# Mutating a nanobody against PqqD

The target is coenzyme PQQ synthesis protein D (PqqD) from Bacillota.

Target sequence: MLDLTKKFQLKEEIVLRKIDSKCWALNIENGNQYRLNEVSYLILDSFRDASTVEEMIAIVKKEYAVDKERLIADCSLMIQTAVDKNILKEV

Starting nanobody: EVQLQASGGGLVQAGGSLRLSCAASRSFFLFPRVGWYRQAPGKQRELVASISSDGSTNYPDSVKGRFAISRDNAENTVYLQMNSLKPEDTAVYYCNTEDFFGDNFWGQGTQVTVSS

Here is the predicted structure of the unmutated complex.
């Protein structure tokens, strides 16, 4: 179960871009590019400043009609993958 | 990790229909693309349908108008409706997703055989 009080922040080397209605994360240190859907973009964008998981959920729920428990479940994998790929850091 | 399970294959006569299912352990809501691919013996795997998180679909000309991909986010399932099947549609069909960060995950294939 994802701890809603944990904080994360987008790493300095990560640049978020929207190009031709497509969303991307670019690591400017290693050149890796990651395609994102609009929800994934919003989630990473919510972590530009250090934010709790709970704060991120509130931002997503303002834009999307999604069940909170489903959003938490989906985000657990995304956040862990983002940490493993050095896109996010826990703070 | 995402785990995928494809099902719904079988033997069908030409002109018939089949519906394939791909169930995922995680919601497809956060994945940018989910796709169906097929591979006939001795051939390379080819895309036959994809659906993005925003609902946009893509089909090659060989199946356009006959195949329809849809997703059911509540059931964590993606479907491929195959109509007007032809013997050349005979193949092992695989579902695939790219995760939020570009890694590909593949399901086990399901055999579709279309007899004349």
């Amino acid at each position: 179960m994802l701890d809603l009080t944990k904080k994360f922040q987008l790493k300095e080397e990560i640049v978020l871009r929207k190009i031709d209605s497509k969303c991307w994360a670019l690591n400017i240190e290693n050149g890796n590019q990651y395609r994102l859907n609009e929800v994934s973009y919003l989630i990473l964008d919510s972590f530009r400043d250090a934010s709790t998981v709970e704060e991120m959920i509130a931002i997503v729920k303002k834009e999307y009609a999604v069940d909170k428990e489903r959003l938490i479940a989906d985000c657990s994998l995304m956040i862990q993958t983002a940490v493993d790929k050095n896109i996010l850091k826990e703070v | 990790e995402v785990q995928l399970q494809a099902s719904g294959g079988g033997l069908v006569q030409a002109g018939g229909s089949l519906r394939l299912s791909c169930a995922a352990s995680r919601s497809f809501f956060l994945f940018p693309r989910v796709g169906w691919y097929r591979q006939a013996p001795g051939k390379q795997r080819e895309l036959v349908a994809s659906i993005s998180s925003d609902g946009s679909t893509n089909y090659p000309d060989s199946v356009k108008g006959r195949f329809a991909i849809s997703r059911d986010n509540a059931e964590n399932t993606v479907y491929l409706q195959m109509n007007s099947l032809k013997p050349e549609d005979t193949a092992v069909y695989y579902c695939n997703t790219e995760d939020f960060f570009g890694d590909n995950f593949w399901g086990q294939g399901t055999q579709v055989t279309v007899s004349s």

All structures and outcomes here are predictions from a structural model, plausible but untested by experiment. The starting design, our first incumbent (the best so far), has no well-defined position on PqqD. Numbering runs sequentially along each chain, not by an antibody scheme. Mutations are always in the nanobody, and target residues are marked as such.

## Round 1: Phe100Leu

Phe100Leu in CDR3 lowers predicted affinity. An aromatic ring becomes a smaller, branched side chain, but neither design docks reliably, so contacts cannot explain the loss.

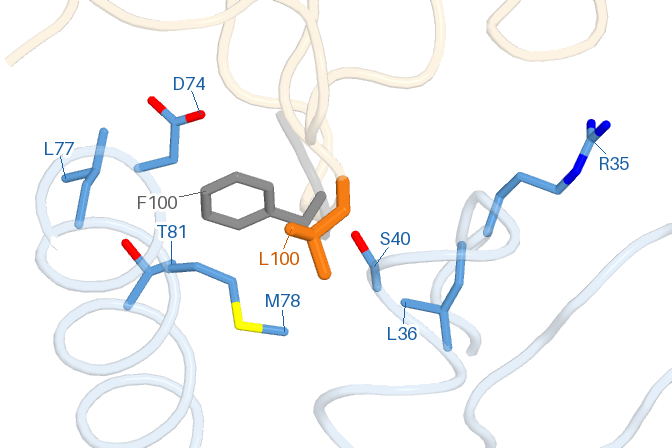
Phe100Leu, old side chain gray and new orange, with target Leu36, Ser40 and Met78 in blue. Each close-up shows one of several predicted models, with close polar atoms joined by dashes; some don't hold up in repeat predictions, and the text doesn't count them.

## Round 2: Leu30Gly, Pro32Phe, Phe101Leu

The calculation disfavors Leu30Gly and Pro32Phe in CDR1 combined with Phe101Leu in CDR3. Adding glycine and removing proline could loosen CDR1, but there is still no dependable interface to inspect. The starting design stays.

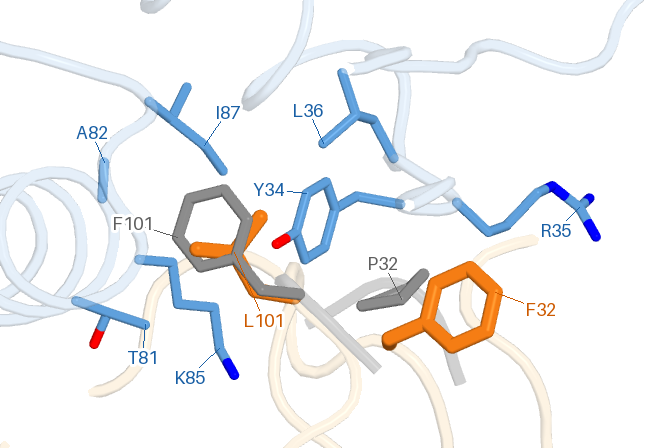
Phe101Leu and Pro32Phe with target Tyr34, Leu36 and Ile87.

## Round 3: Phe101Trp

With Phe101Trp, the modelled interaction gets stronger, and this variant becomes the incumbent. A defined pose appears, with Trp101 against target Leu36, Met78, Thr81, Ala82, Lys85 and Ile87. The larger indole ring probably anchors the nanobody by covering more of this mostly nonpolar patch.

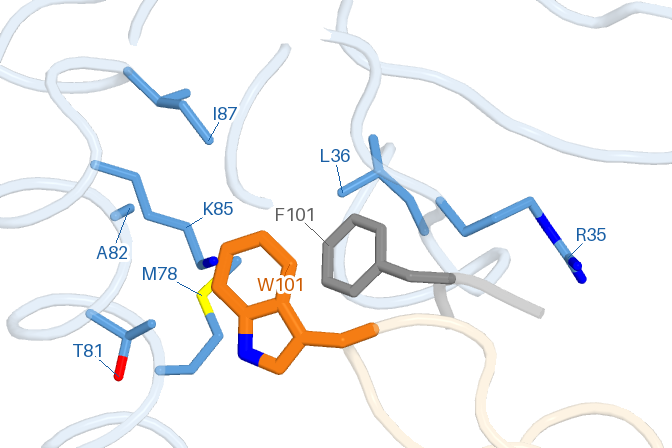
Phe101Trp near target Met78, Lys85 and Ile87, with the old binder superimposed on the new pose.

## Round 4: Ser27Ala, Leu30Gly, Asp99Glu

Predicted affinity is lower with Ser27Ala, Leu30Gly and Asp99Glu, and the pose becomes uncertain. In the incumbent, Ser27 grazes target Asp74, Asp99 makes a backbone hydrogen bond to target Asn37, and Leu30 lies against target Val39, Val66 and Leu71. Glycine cannot supply that hydrophobic contact, one possible cause.

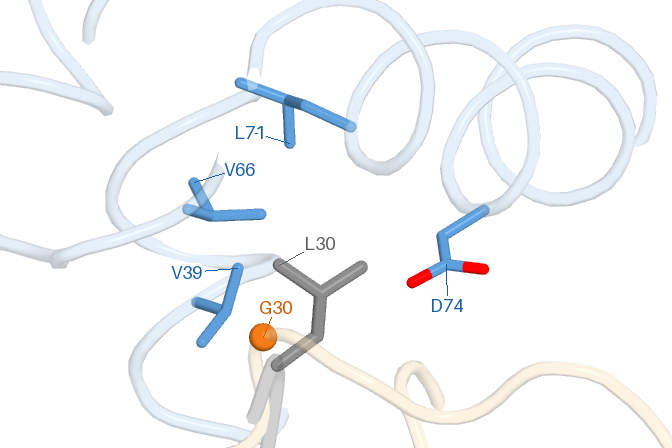
Leu30Gly with target Val39, Val66 and Leu71.

## Round 5: Arg26Pro, Ser53Asp, Phe100Tyr

Together, Arg26Pro, Ser53Asp and Phe100Tyr weaken the modelled interaction. Beforehand, Arg26 skims target Arg70, Ser53 in CDR2 meets target Tyr64, and Phe100 sits among target Val39, Ser40, Asp74 and Met78. The variant cannot be placed reliably, leaving the effects of the proline, charge and hydroxyl unresolved.

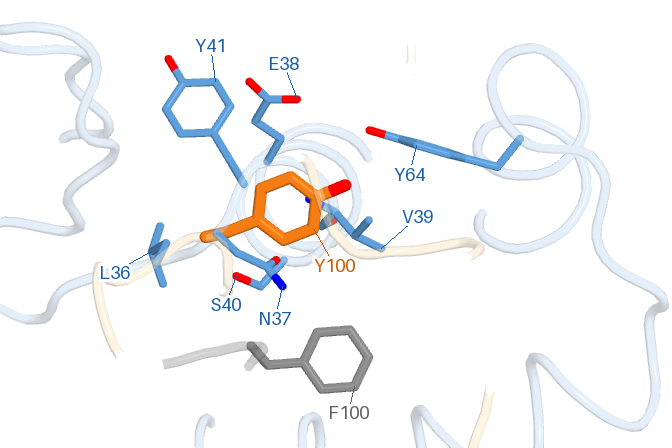
Phe100Tyr overlaid on the earlier pose, near target Asn37, Val39 and Ser40.

## Round 6: Phe31Asn, Glu98Leu, Phe100Ile

Phe31Asn, Glu98Leu and Phe100Ile are strongly disfavored as a set, and no clear pose remains. Phe31 has no lasting contact to lose. Leucine, however, cannot keep Glu98's salt bridge with target Arg35, and isoleucine lacks the ring that Phe100 rests against target Met78. Either loss could matter.

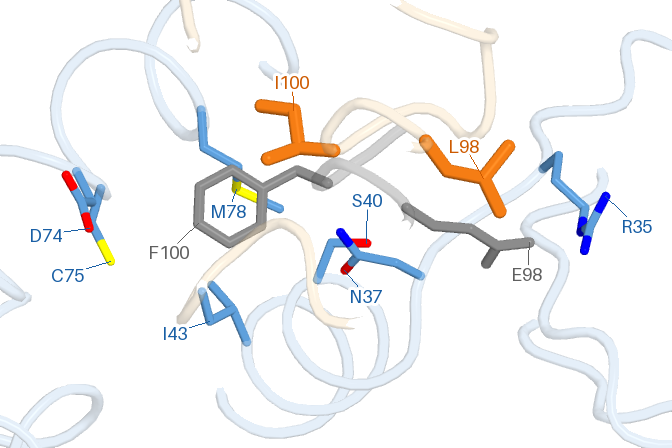
Phe100Ile and Glu98Leu with target Arg35, Ser40 and Met78.

## Round 7: Phe31Asn, Ser53Val, Phe100Tyr

Predicted affinity is higher with Phe31Asn, Ser53Val and Phe100Tyr, and all are carried forward. The pose shifts. Asn31 and Phe29 gain backbone hydrogen bonds to target Asn37, and Val53 finds a nonpolar partner in target Val39. Tyr100 keeps target Met78 but gives up the backbone bonds to target Asn37 and Ser40.

Leu30 now occupies much of Phe100's former site, among target Val39, Ser40, Ile43, Asp74 and Met78. Since Phe31Asn and Phe100Tyr also appear in disfavored sets, the gain may depend on the combination.

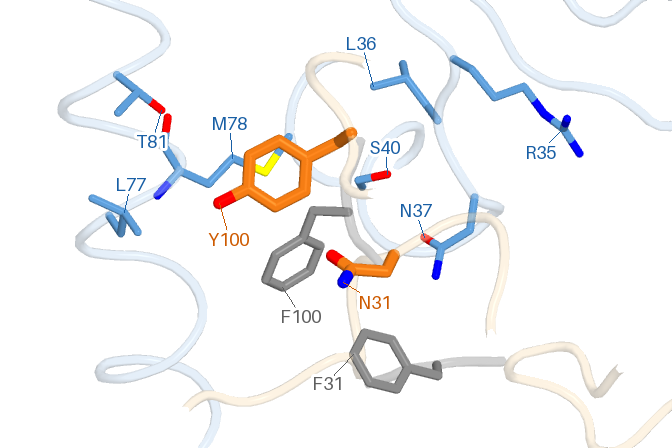
Phe100Tyr and Phe31Asn with target Asn37, Ser40 and Met78.

## Round 8: Pro32Gln, Tyr100Met

The modelled interaction gets much weaker with Pro32Gln and Tyr100Met. Pro32 fits against target Arg35, Leu36 and Asn37, which glutamine only brushes. Met100 adds contact with target Ser40, but backbone bonds from Phe29 to target Asn37 and Leu30 to target Ser40 disappear, suggesting a poorly seated CDR1.

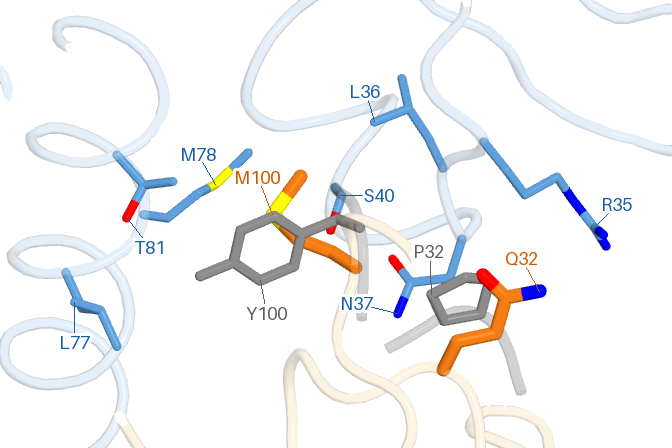
Tyr100Met and Pro32Gln with target Arg35, Asn37 and Met78.

## Round 9: Leu30Phe, Pro32Ala, Trp101Arg

Leu30Phe, Pro32Ala and Trp101Arg lower predicted affinity sharply, leaving the docking uncertain. Phenylalanine may crowd Leu30's site, and alanine lacks proline's rigidity. Arginine puts a charge where Trp101 covers target Tyr34, Met78 and Ile87. Any of these could contribute.

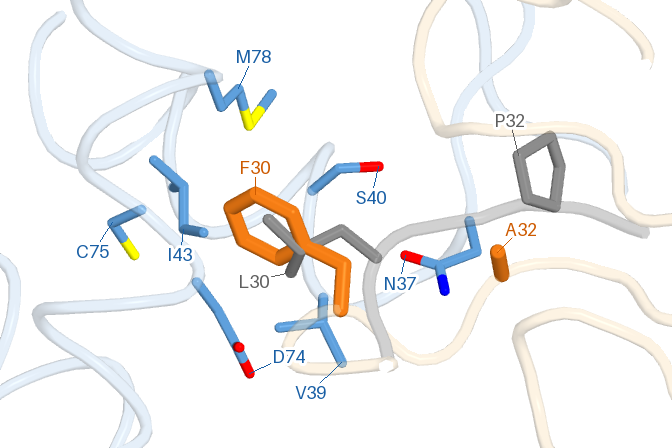
Leu30Phe and Pro32Ala overlaid on the earlier pose, near target Asn37, Ile43 and Met78.

## Round 10: Pro32Thr

Pro32Thr alone is disfavored by the calculation. Threonine keeps contact with target Asn37 but loses target Arg35 and Leu36. Tyr100 gains backbone bonds to target Asn37 and Ser40, while Phe29 and Leu30, respectively, lose theirs to those residues. Proline's ring probably both supplies contact and holds CDR1 in shape.

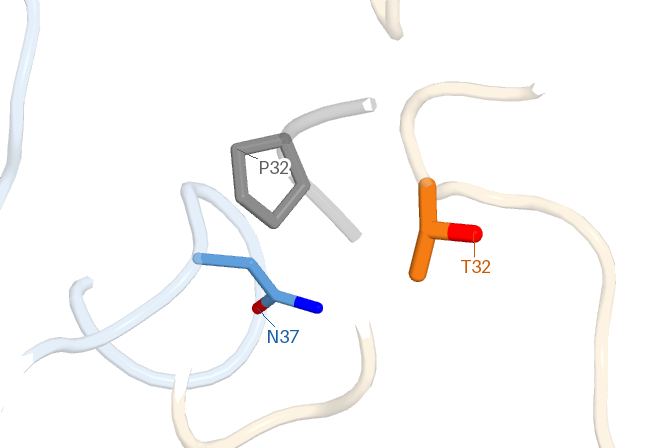
Pro32Thr beside target Asn37, with the old binder superimposed on the new pose.

## Round 11: Arg26Met, Asp54Thr, Tyr100Asn

Arg26Met, Asp54Thr and Tyr100Asn make the modelled interaction much stronger, giving a new incumbent. Where Tyr100 leaned on target Met78, Asn100 contacts target Leu36 and hydrogen-bonds to target Ser40. Met26 has less contact with target Leu77 than arginine had, and Thr54 newly grazes target Glu38 and Tyr64.

A small amide plausibly suits the serine, and removing Asp54 may ease repulsion from target Glu38, though neither effect is isolated. The gain comes despite lost hydrogen bonds from Leu30 to target Ser40 and Trp101 to target Thr81.

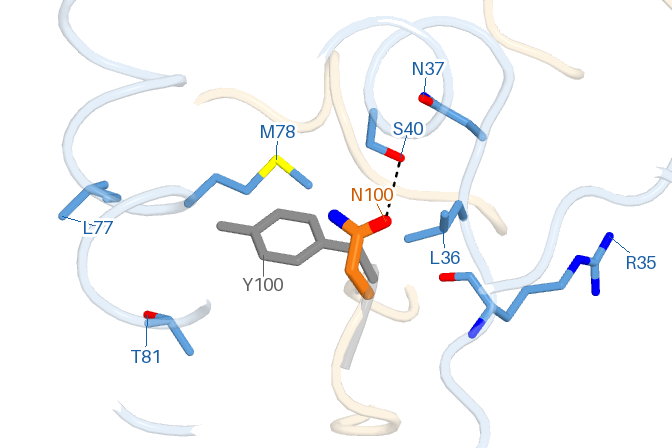
Tyr100Asn with target Leu36, Ser40 and Met78.

## Round 12: Phe29Trp, Leu30Met, Trp101Ile

Predicted affinity is far lower with Phe29Trp, Leu30Met and Trp101Ile, and the pose is unresolved. Phe29 had rested on target Val39 and Val66, while Leu30 and Trp101 both met target Met78. The replacements remain hydrophobic, so shape and size seem to matter too.

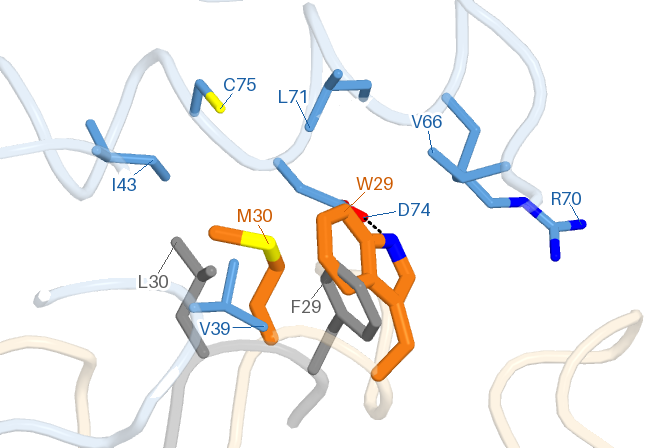
Leu30Met and Phe29Trp with target Val39, Ile43 and Val66.

## Round 13: Phe29Glu, Leu30Lys, Asn31Ser

The calculation heavily disfavors Phe29Glu, Leu30Lys and Asn31Ser, and finds no convincing placement. Charges replace the hydrophobic side chains around target Val39, where burying them is probably costly. Whether serine could keep Asn31's backbone bond to target Asn37 is unknown.

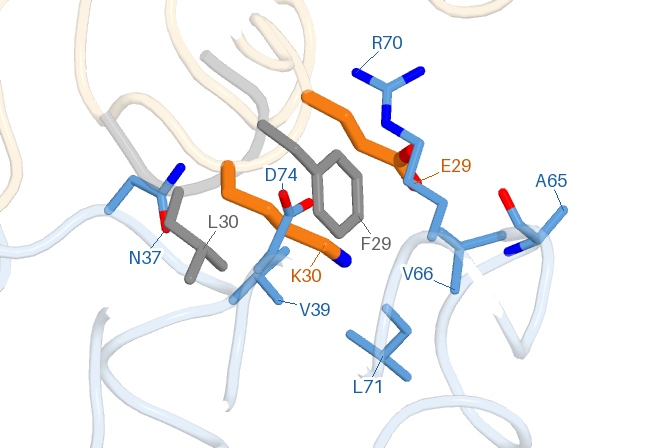
Leu30Lys and Phe29Glu overlaid on the earlier pose, near target Val39, Val66 and Asp74.

## Round 14: Phe29Tyr, Val53Asn, Asp99Tyr

With Phe29Tyr, Val53Asn and Asp99Tyr, the modelled interaction weakens greatly and loses its defined geometry. Phe29 and Val53 both touch target Val39, which may suit their more polar replacements poorly. Tyrosine also adds bulk where Asp99 only just reached target Arg35.

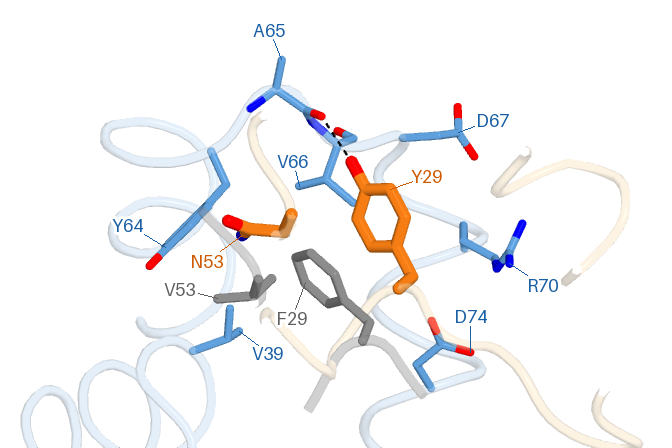
Phe29Tyr and Val53Asn with target Val39, Tyr64 and Val66.

## Round 15: Leu30Pro, Pro32Leu, Thr54Ser

A large drop in predicted affinity follows Leu30Pro, Pro32Leu and Thr54Ser, with no trustworthy pose. Proline removes the backbone NH where Leu30 bonds to target Asn37, and Leu32 lacks the ring that met target Arg35 and Leu36. Distortion of CDR1 seems a likelier cause than changing the peripheral Thr54.

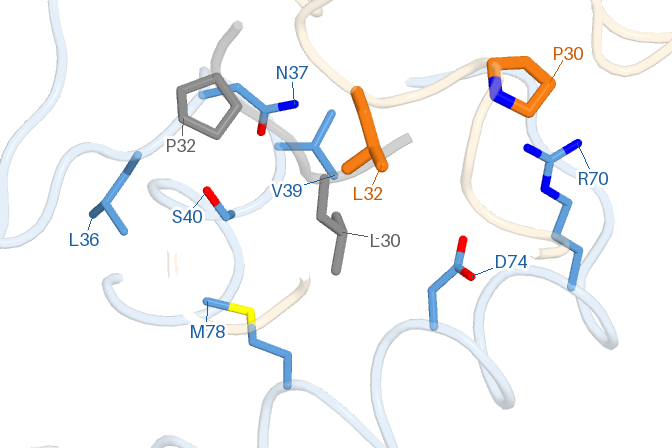
Leu30Pro and Pro32Leu overlaid on the earlier pose, near target Leu36, Asn37 and Ser40.

## Round 16: Phe28Ile, Arg33His

Phe28Ile and Arg33His are favored by the calculation and join the incumbent. Position 28 makes no persistent contact before or after. Arg33 sat close to target Arg35, so a mostly neutral histidine may relieve repulsion without making a contact itself. The mutations are not tested separately.

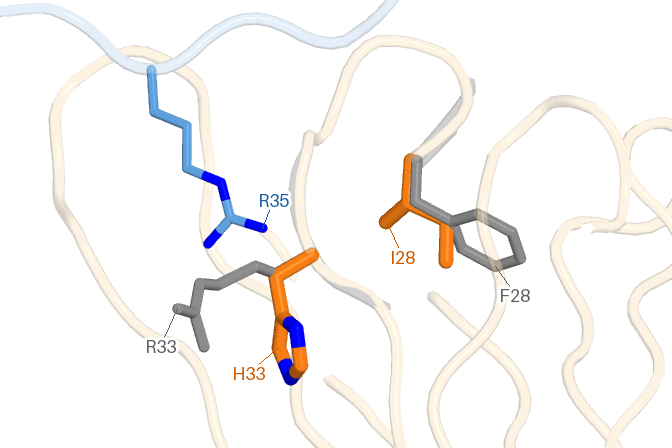
Arg33His and Phe28Ile with target Arg35.

## Round 17: Phe29Leu, Asn100Trp

Phe29Leu and Asn100Trp leave predicted affinity much lower. Trp100 makes extensive contact with target Val39, Ser40, Ile43, Asp74, Cys75 and Met78, largely Leu30's site. Leu30 moves to target Val66 and Leu71, Leu29 merely skims target Ala65 and Arg70, and both positions lose their backbone bonds to target Asn37. Displacing CDR1 appears to cost more than tryptophan gains.

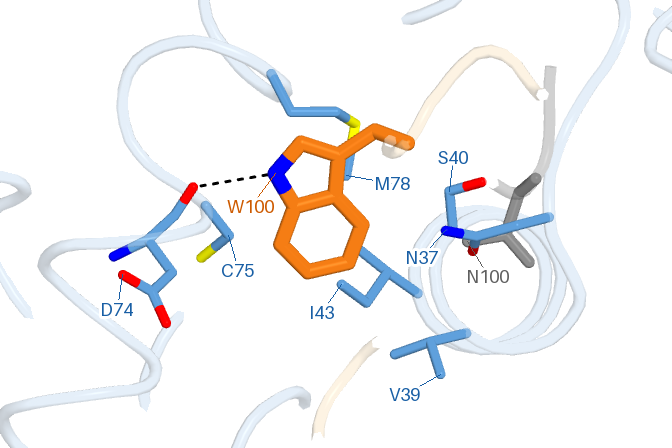
Asn100Trp near target Ser40, Ile43 and Asp74, with the old binder superimposed on the new pose.

## Round 18: Leu30Asn, Glu98Ile, Asn100Tyr

The modelled interaction is far weaker with Leu30Asn, Glu98Ile and Asn100Tyr, and the placement is doubtful. Glu98 no longer has a stable contact in the incumbent. Likelier causes are a polar amide in Leu30's largely hydrophobic site and losing Asn100's bond to target Ser40.

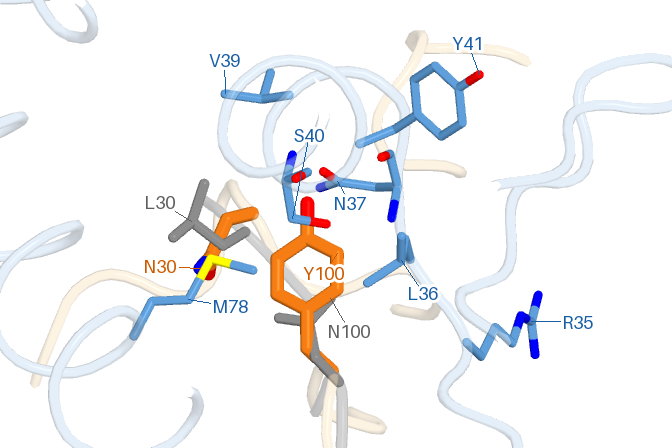
Asn100Tyr and Leu30Asn overlaid on the earlier pose, near target Val39, Ser40 and Met78.

## Round 19: Ser27Val, Asn100Arg

Ser27Val with Asn100Arg is strongly disfavored, and no settled pose emerges. Valine lacks the hydroxyl for Ser27's hydrogen bond to target Asp74. Long, charged arginine may fit poorly where Asn100 meets target Leu36 and Ser40.

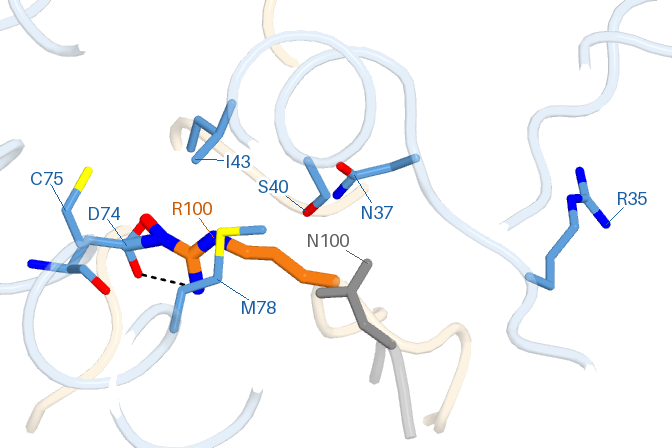
Asn100Arg with target Arg35, Ser40 and Asp74.

## The final design

The round 16 design is the best overall, with far higher predicted affinity than the start. It carries Arg26Met, Phe28Ile, Phe31Asn, Arg33His, Ser53Val, Asp54Thr, Phe100Asn and Phe101Trp, and its interface is confidently modelled.

Final sequence: EVQLQASGGGLVQAGGSLRLSCAASMSIFLNPHVGWYRQAPGKQRELVASISVTGSTNYPDSVKGRFAISRDNAENTVYLQMNSLKPEDTAVYYCNTEDNWGDNFWGQGTQVTVSS

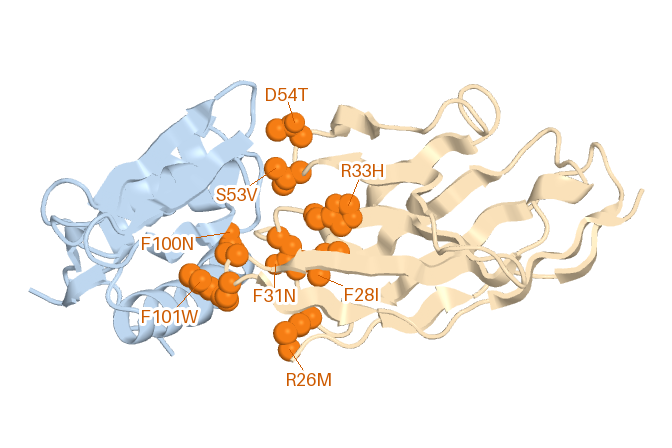
The final complex, with PqqD pale blue, the nanobody pale orange and mutated side chains as orange spheres.

## What PqqD wants from a binder

The predictions favor tryptophan at binder position 101, over target Tyr34, Met78, Ala82 and Ile87; this is the only gain traced to a single mutation. They also favor leucine at 30 against target Val39, Ile43 and Met78, with nonpolar Phe29 and Val53 around target Val39.

In the favored pose, binder residues 29 to 31 make backbone hydrogen bonds to target Asn37, with a rigid proline at 32. Small polar side chains add further bonds, Ser27 to target Asp74 and Asn100 to target Ser40, while framework residues Asn73, Ala74 and Asn76 bond to target Arg70.

The calculations argue against replacing Pro32. On the less direct evidence of combined mutations, they also discourage replacing Phe29, Leu30 or Trp101, placing like charges near target Arg35 or Glu38, and adding bulk at 100 that competes with Leu30.